The binder covers a helix of the target, a YraN family protein from Eubacteriales, along with the loop and strand that follow it and parts of two other loops. It is a 119-residue nanobody that meets this surface mainly through CDR3, CDR2 and several aromatic framework residues. All structures and binding effects described here are computed, not measured.

Target sequence: MSGRRAAERGRWGEEQVERELQRRGYTIRARRCRSRYGEIDLIAENEAFLAFVEVKFRSSCAYGSGLEAVDARKQCRLRQTAELYLSANPAEKQPRFDVAEVCPAEEAGRVTITYIENAF

Starting binder sequence: QVQLQESGGGLVQAGGSLRLSCAASGYSISGFNKAWYRQAPGKEREFVAAILLNGDTAYADSVKGRFTISRDNAKNTVYLQMNSLKPEDTAVYYCAAFRLSGNGLKRYWGQGTQVTVSS

The two are predicted to dock like this:
């Protein structure tokens, strides 16, 4: 039950990031893009960029900073997965690796998203 | 400037084999991922096979077990061995070299070579 509920919460949070990206003018190209190296949570593009987005969840926005970085091993796996995606889906837009931090807002049913372009 | 030139295409009967080559000139592509694509008349260009810098390979489902991508960095060349050819494999085949760096994607395309598989 808890594993299923955590997965459902994760998908809901990713859906909120999708909506935020769409508000920012992005089209979602892929969700949970898997390879033998890892998984990219969202792939989205606008007129200039193809963004490979890592979605990170926090239990609260009241504590801590937005300093949290994707560790080097995870960065490597994300880059490898992006290269496989670009093999199968040739693109001319500038690739970019972004992070979206999602945490609950004080108002029920809402989240705060801190979106970091070129995170790594 | 990098120039890629495919060779080895032609007419072959179904069930036959061909080996395509793609030679790079003007610059070494040893530091690039390499791939083959194909385009049949009236269709979009589609992925066939890739070989990454670490040597790992990927194939489209339609060609797995029949096609093999390989490379020879000393000759600045990438190959596609095509076995058990089917009429559906008829297309212009393009090679490409690409790398993802901190400054973005660099991708170079070849001119293409025709492969025709007769029944």
């Amino acid at each position: 039950m808890s594993g299923r509920r955590a997965a459902e919460r994760g998908r809901w949070g990713e859906e909120q990031v999708e909506r935020e990206l769409q508000r920012r003018g992005y089209t979602i190209r892929a969700r949970r893009c898997r390879s033998r190296y890892g998984e990219i949570d969202l792939i989205a593009e606008n007129e200039a960029f193809l963004a490979f987005v890592e979605v990170k969840f926090r239990s609260s926005c009241a504590y801590g900073s937005g300093l949290e970085a994707v560790d080097a091993r995870k960065q490597c796996r994300l880059r490898q997965t992006a290269e496989l995606y670009l093999s199968a889906n040739p693109a001319e837009k500038q690739p970019r690796f972004d992070v979206a931090e999602v945490c609950p807002a004080e108002e029920a049913g809402r989240v705060t998203i801190t979106y970091i372009e070129n995170a790594f | 400037q990098v120039q890629l030139q495919e060779s080895g295409g032609g007419l072959v009967q179904a069930g036959g084999s061909l080996r395509l080559s793609c030679a790079a000139s003007g610059y070494s592509i040893s530091g690039f991922n390499k791939a083959w694509y194909r385009q049949a008349p009236g269709k979009e260009r589609e992925f066939v096979a890739a070989i990454l810098l670490n040597g790992d390979t990927a194939y489209a489902d339609s060609v797995k077990g029949r096609f093999t991508i390989s490379r020879d960095n000393a000759k600045n060349t990438v190959y596609l061995q095509m076995n058990s050819l089917k009429p559906e494999d008829t297309a212009v085949y393009y090679c490409a070299a690409f790398r993802l760096s901190g400054n973005g994607l660099k991708r170079y395309w070849g001119q293409g070579t025709q492969v025709t598989v007769s029944s």

Numbering is sequential along each chain and follows no antibody scheme. Every replacement is in the binder, and each mutant is made from the running best, initially the starting design.

## Mutant 1: N33S + L105F

The binder is modified through N33S + L105F, and its predicted affinity falls. In CDR1, S33 hydrogen-bonds to target E83, which the asparagine only grazes. In CDR3, F105 keeps the leucine's contact with target P95 and adds target L86. These added contacts do not explain the decline, and neither replacement is kept.

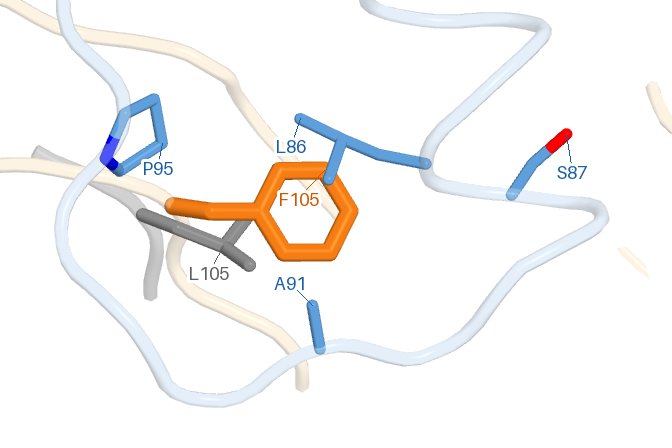
L105F is shown with target L86, S87, A91 and P95, the old side chain in gray, the new one in orange and the target residues in blue. Only one of the repeated predictions is pictured each time, with dashes for its possible hydrogen bonds; the text goes by what most predictions agree on, which may be fewer bonds.

## Mutant 2: F98T

In terms of predicted binding, F98T is a large step backward from the running best. F98 in CDR3 rests against S87 of the target helix, whereas the threonine mutant cannot be placed reliably on the target. A small polar side chain probably cannot supply the broad packing surface of the ring.

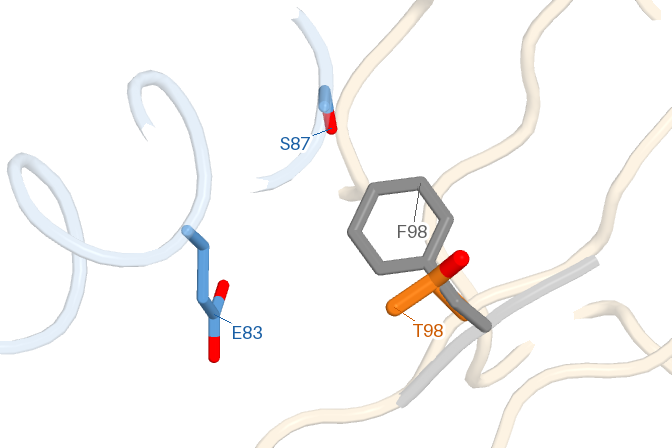
F98T is shown beside target E83 and S87.

## Mutant 3: L100P + R107T

Within the binder, L100P + R107T sharply decreases predicted affinity. Binder L100 nestles among target E83, L86, P95 and F97, while R107 hydrogen-bonds to the backbone of target L86 and lies against target P90. The mutant yields no dependable complex. Proline may vacate a largely hydrophobic patch and distort CDR3, but the two replacements cannot be judged separately.

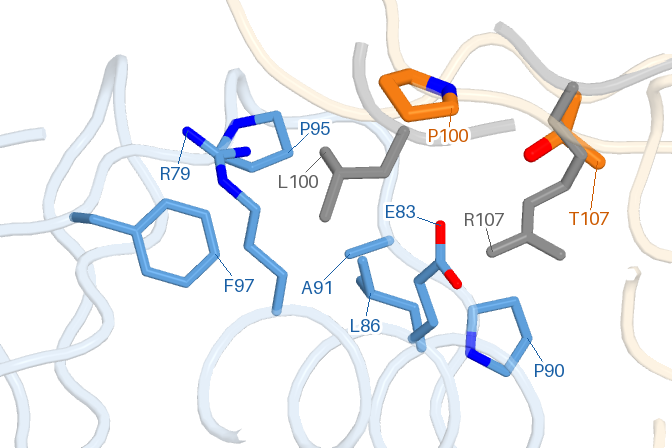
L100P + R107T is laid onto the earlier design's pose, with target residues including E83, L86, P90, P95 and F97.

## Mutant 4: R107N

With R107N, the binder's predicted affinity holds about steady. Asparagine gives up the arginine's contacts with target L86 and P90 and only brushes target A91. This suggests that the arginine brings little net benefit, perhaps because ordering a long, flexible side chain has a cost. The starting design remains the running best.

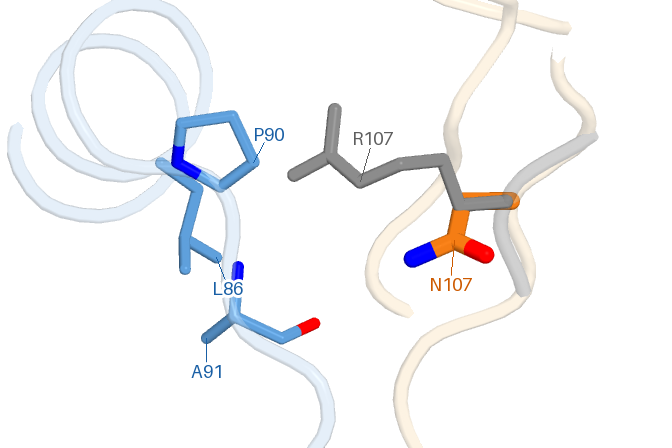
R107N is shown with target L86, P90 and A91.

## Mutant 5: D56V + G104M

For modelled binding, D56V + G104M is neither a clear gain nor a clear loss. D56 in CDR2 forms a salt bridge with target R36 and a hydrogen bond with target Y37, while valine simply packs against both. Binder position 104 skims target Q94 either way.

Elsewhere, binder T57 loses its backbone hydrogen bond to target R36, while binder G102 and N103 gain hydrogen bonds to target R79 and N118, respectively. The changes may offset one another, and the pair is not kept.

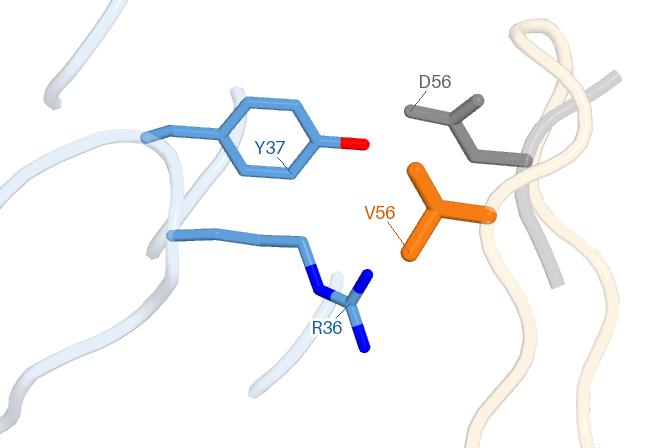
D56V is shown beside target R36 and Y37.

## Mutant 6: K34V

The K34V replacement increases the binder's predicted affinity. Neither side chain at this CDR1 position keeps steady contact with the target, but binder F98 now also reaches target L86. The benefit is probably indirect: valine favors strand geometry and may help support the neighboring CDR3. This mutant becomes the running best.

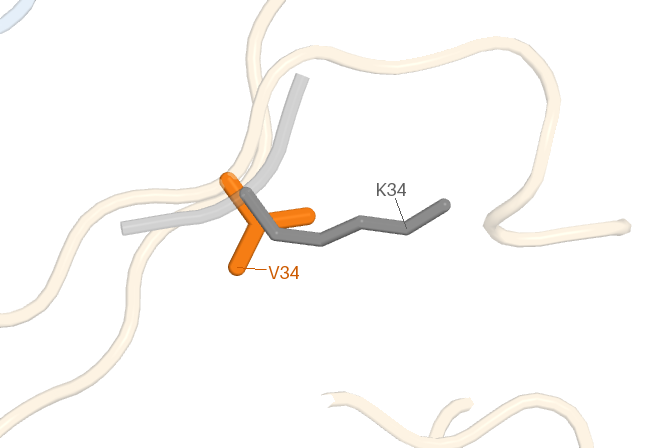
K34V is shown with no target residue near enough to draw.

## Mutant 7: N103V

When the binder is modified through N103V, its computed affinity stays about level. In the running best, N103 makes only glancing contact with target Q94, whereas V103 hydrogen-bonds to it through the binder backbone. That bond needs no polar side chain and brings no evident advantage, so N103 stays.

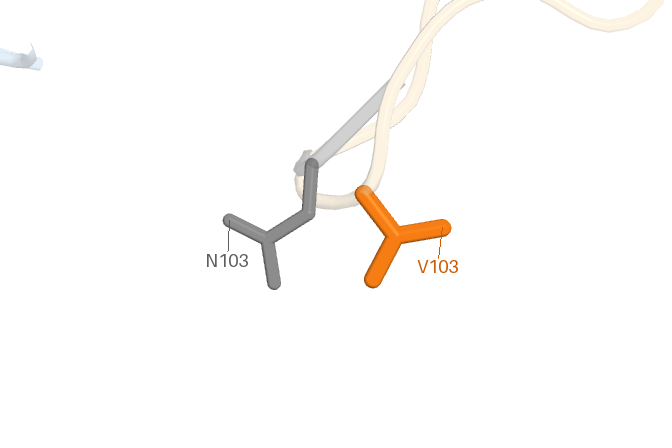
N103V is shown without target residues, as none lies close enough.

## Mutant 8: N33Y

In predicted binding, N33Y is a major setback relative to the running best. Binder N33 sits just within reach of target E83, and with tyrosine there the binder has no convincing placement. The ring may be too bulky for the space beside the helix.

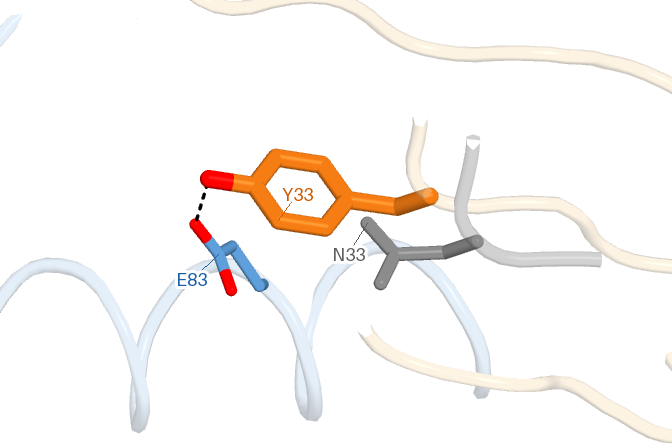
N33Y is shown next to target E83.

## Mutant 9: N103T

Within the binder, N103T leaves expected affinity essentially unaltered. Threonine, like asparagine, makes only faint contact with target Q94. Taken with the valine result, this suggests that position 103 accepts small side chains whether polar or not. The running best is unchanged.

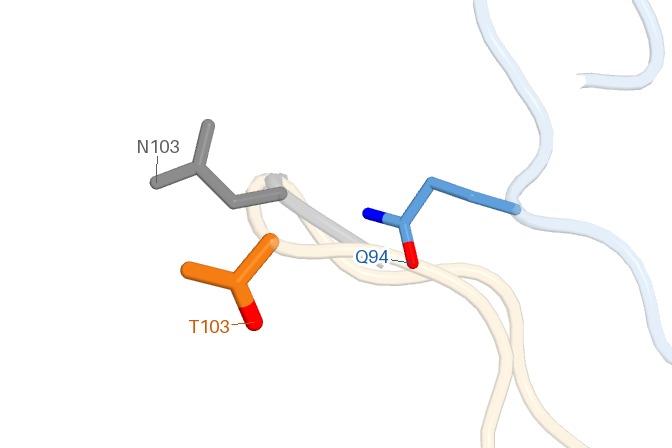
N103T is shown next to target Q94.

## Mutant 10: R107W

With R107W, the binder's predicted affinity rises. In the running best, the arginine lies only against target P90. Tryptophan covers both target L86 and P90 and hydrogen-bonds to the backbone of target A91, while binder N33 gains a hydrogen bond to target E83. The indole seems well suited to the end of the helix, offering a flat face to nonpolar side chains and an NH group to the backbone. R107W is carried forward with K34V.

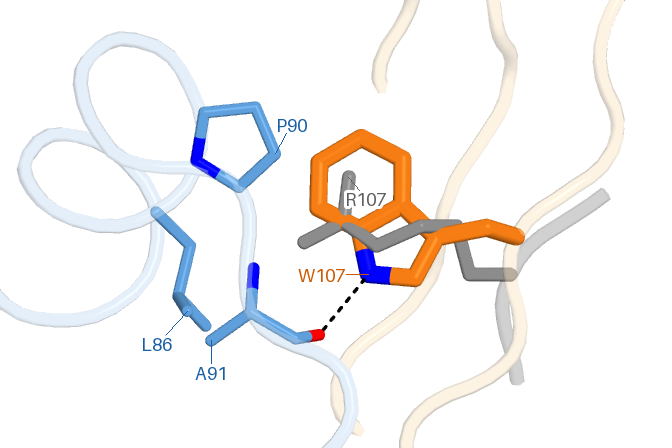
R107W is shown with target L86, P90 and A91.

## Mutant 11: F98N + G104L

In terms of computed binding, F98N + G104L falls far behind the running best. Binder F98 by now spans target E83, L86 and S87, while G104 hardly meets target P95. No reliable bound arrangement emerges for the mutant. Loss of the ring is a plausible cause, given F98T, though the leucine may contribute.

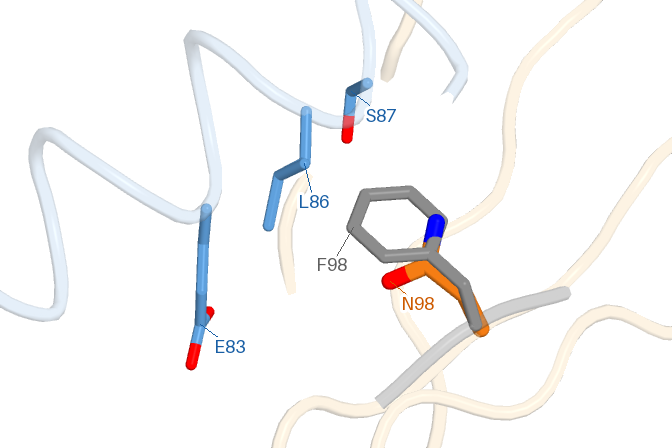
F98N is shown with target E83, L86 and S87.

## Mutant 12: L105M

The L105M replacement decreases the binder's modelled affinity. Leucine bridges target L86 and P95, but methionine holds only P95. Backbone hydrogen bonds from binder L100 to target E83 and from binder N103 to target Q94 also disappear. A branched side chain may brace this part of CDR3 better than a flexible, linear one, and L105 stays.

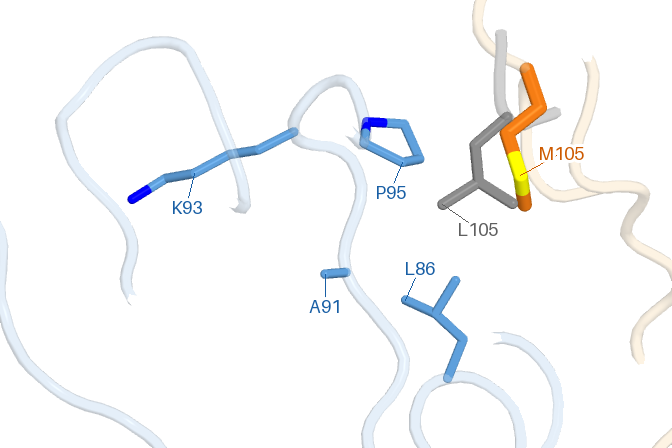
L105M is shown with target L86, A91, K93 and P95.

## Mutant 13: L53S + G104Y

The binder is modified through L53S + G104Y, and its predicted affinity rises. Neither position holds a steady contact with the target before or after. Nearby, binder L52 gains packing against target L84 and binder N103 gains a hydrogen bond to target N118, while the backbone bonds from L100 to target E83 and N103 to target Q94 are lost.

CDR2 and CDR3 may settle differently, but the contacts give no clear explanation and neither replacement can be credited alone. Both enter the running best.

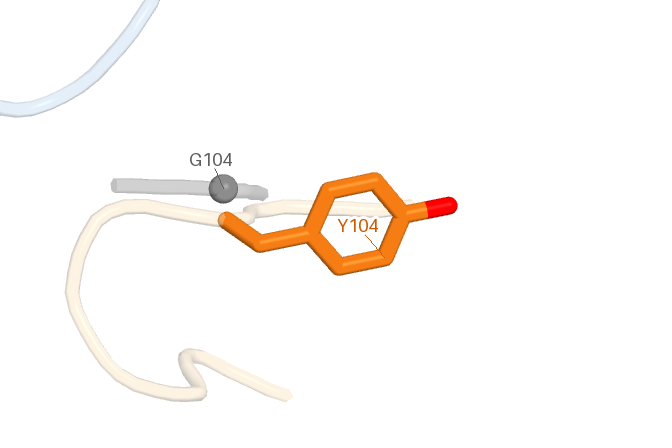
G104Y is shown with no target residue within drawing range.

## Mutant 14: A58L

For predicted binding, A58L is roughly even with the running best. Alanine in CDR2 scarcely reaches target L84, and the longer leucine packs against it. The pairing is chemically reasonable, but the extra hydrophobic contact brings no clear gain and is not kept.

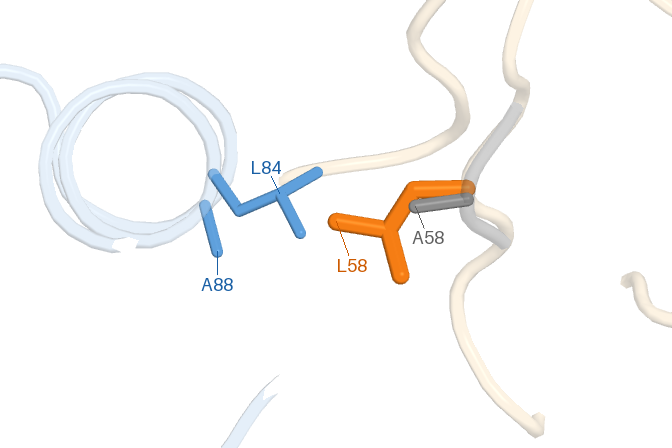
A58L is shown beside target L84 and A88.

## Mutant 15: F98L + L105Y

Within the binder, F98L + L105Y greatly decreases computed affinity. In the running best, F98 lies along the target helix and L105 spans target L86 and P95. The mutant has no trustworthy placement. Leucine may be too small a substitute for the ring, or tyrosine may crowd its site, and the pair does not distinguish these possibilities.

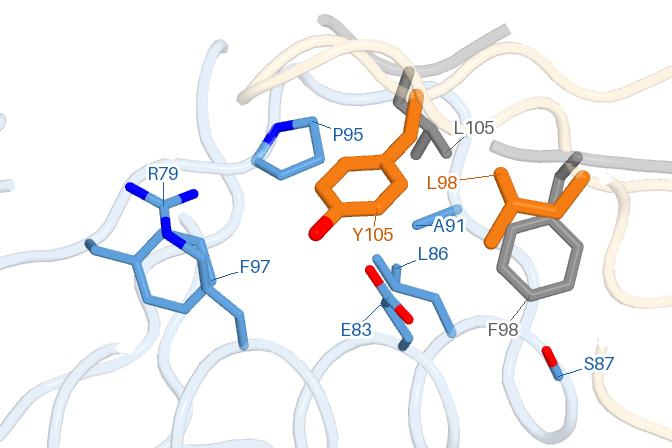
F98L + L105Y is shown with target residues including E83, L86, S87, A91 and P95.

## Mutant 16: F98V

With F98V, the binder's predicted affinity falls steeply. Phenylalanine covers target E83, L86 and S87, while valine leaves the bound position uncertain. Nonpolar valine fares poorly just as the similarly shaped threonine does, which suggests that this site needs size and a flat face as well as hydrophobicity.

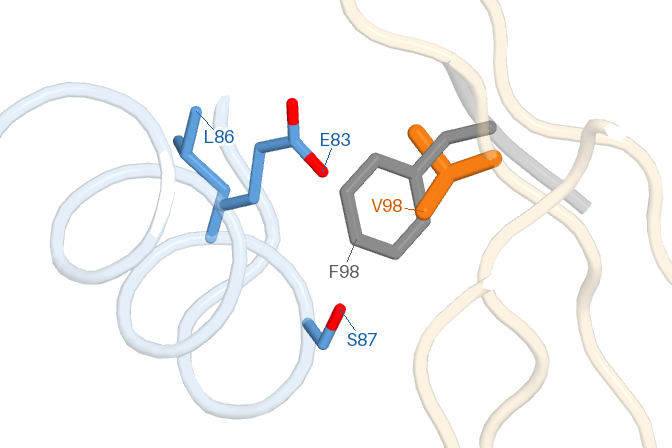
F98V is shown with target E83, L86 and S87.

## Mutant 17: N33Y + W107F

In terms of modelled binding, N33Y + W107F is a large step backward. Y33 keeps a hydrogen bond to target E83 and also presses against it. F107 contacts target L86, P90 and A91 but lacks the tryptophan's hydrogen bond to the A91 backbone. Binder N103 regains its backbone bond to target Q94.

These modest shifts do not explain so large a drop. N33Y is a suspect because of its earlier result alone, so the cost of W107F remains unknown.

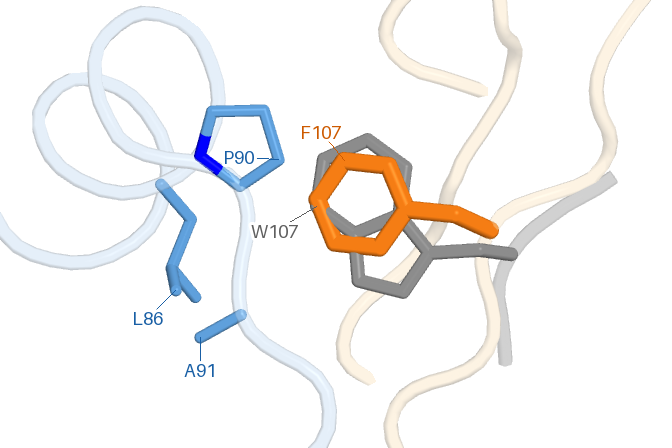
W107F is shown with target L86, P90 and A91.

## Mutant 18: L105I

The L105I replacement does not appreciably alter predicted affinity. Isoleucine preserves the leucine's packing against target L86 and P95, consistent with a preference for a branched aliphatic side chain. Binder D56 gains contact with target R36, and binder N103 gains a backbone hydrogen bond to target Q94, without evident benefit. Leucine is retained.

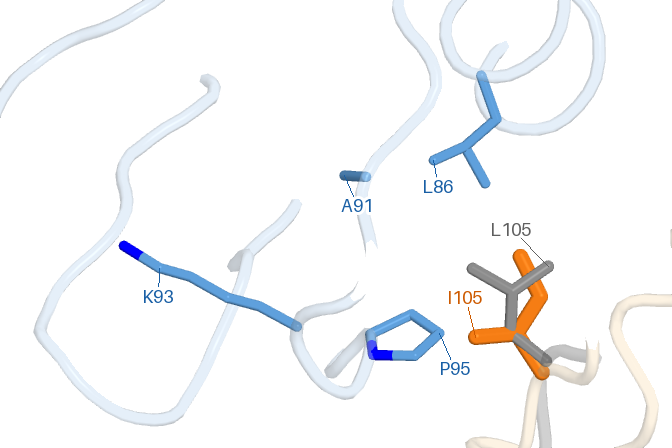
L105I is shown with target L86, A91, K93 and P95.

## The best design

The best design overall carries K34V + L53S + G104Y + R107W. It ranks far above the starting design in predicted binding, and its interface is modelled with confidence.

Final binder sequence: QVQLQESGGGLVQAGGSLRLSCAASGYSISGFNVAWYRQAPGKEREFVAAILSNGDTAYADSVKGRFTISRDNAKNTVYLQMNSLKPEDTAVYYCAAFRLSGNYLKWYWGQGTQVTVSS

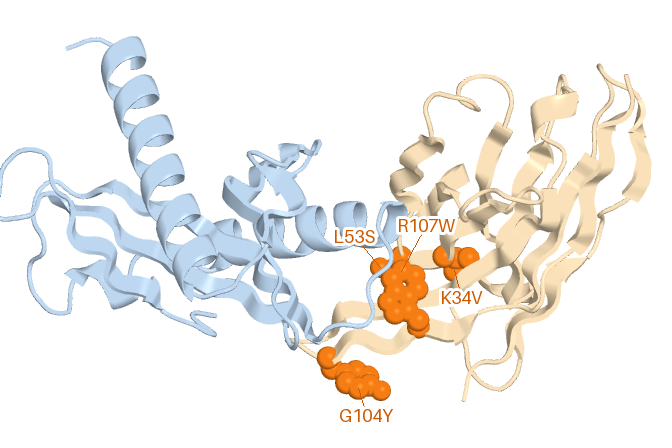
The whole final complex is shown with the target in pale blue, the binder in pale orange and the side chains that differ from the start as orange spheres.

## What the target wants from a binder

The predictions favor a hydrophobic CDR3 face over the target surface running from E83 to F97. Binder position 98 does best as phenylalanine against target E83, L86 and S87. Position 107 does best as tryptophan, covering target L86 and P90 and bonding to the A91 backbone, and position 105 suits leucine or isoleucine between target L86 and P95. Binder L100 completes this face against target E83, P95 and F97.

Around that core, binder framework residues Y37, F47 and W109 together cover target S87, A88 and P90, though no mutant tests them. CDR2 meets target R36, Y37 and L84, and the compact, polar binder N33 bonds to target E83. Binder positions 56, 58 and 103 appear tolerant of the replacements tried. Away from direct contact, the predictions favor binder V34 and the pairing of S53 with Y104.

The predictions argue against a small side chain at binder position 98, tyrosine at 33 and methionine at 105. Proline at 100 and aromatic rings at 105 are also suspect, although they appear only in double mutants. An added contact does not by itself signal better predicted binding, and the favored designs all keep the CDR3 core packed against the target.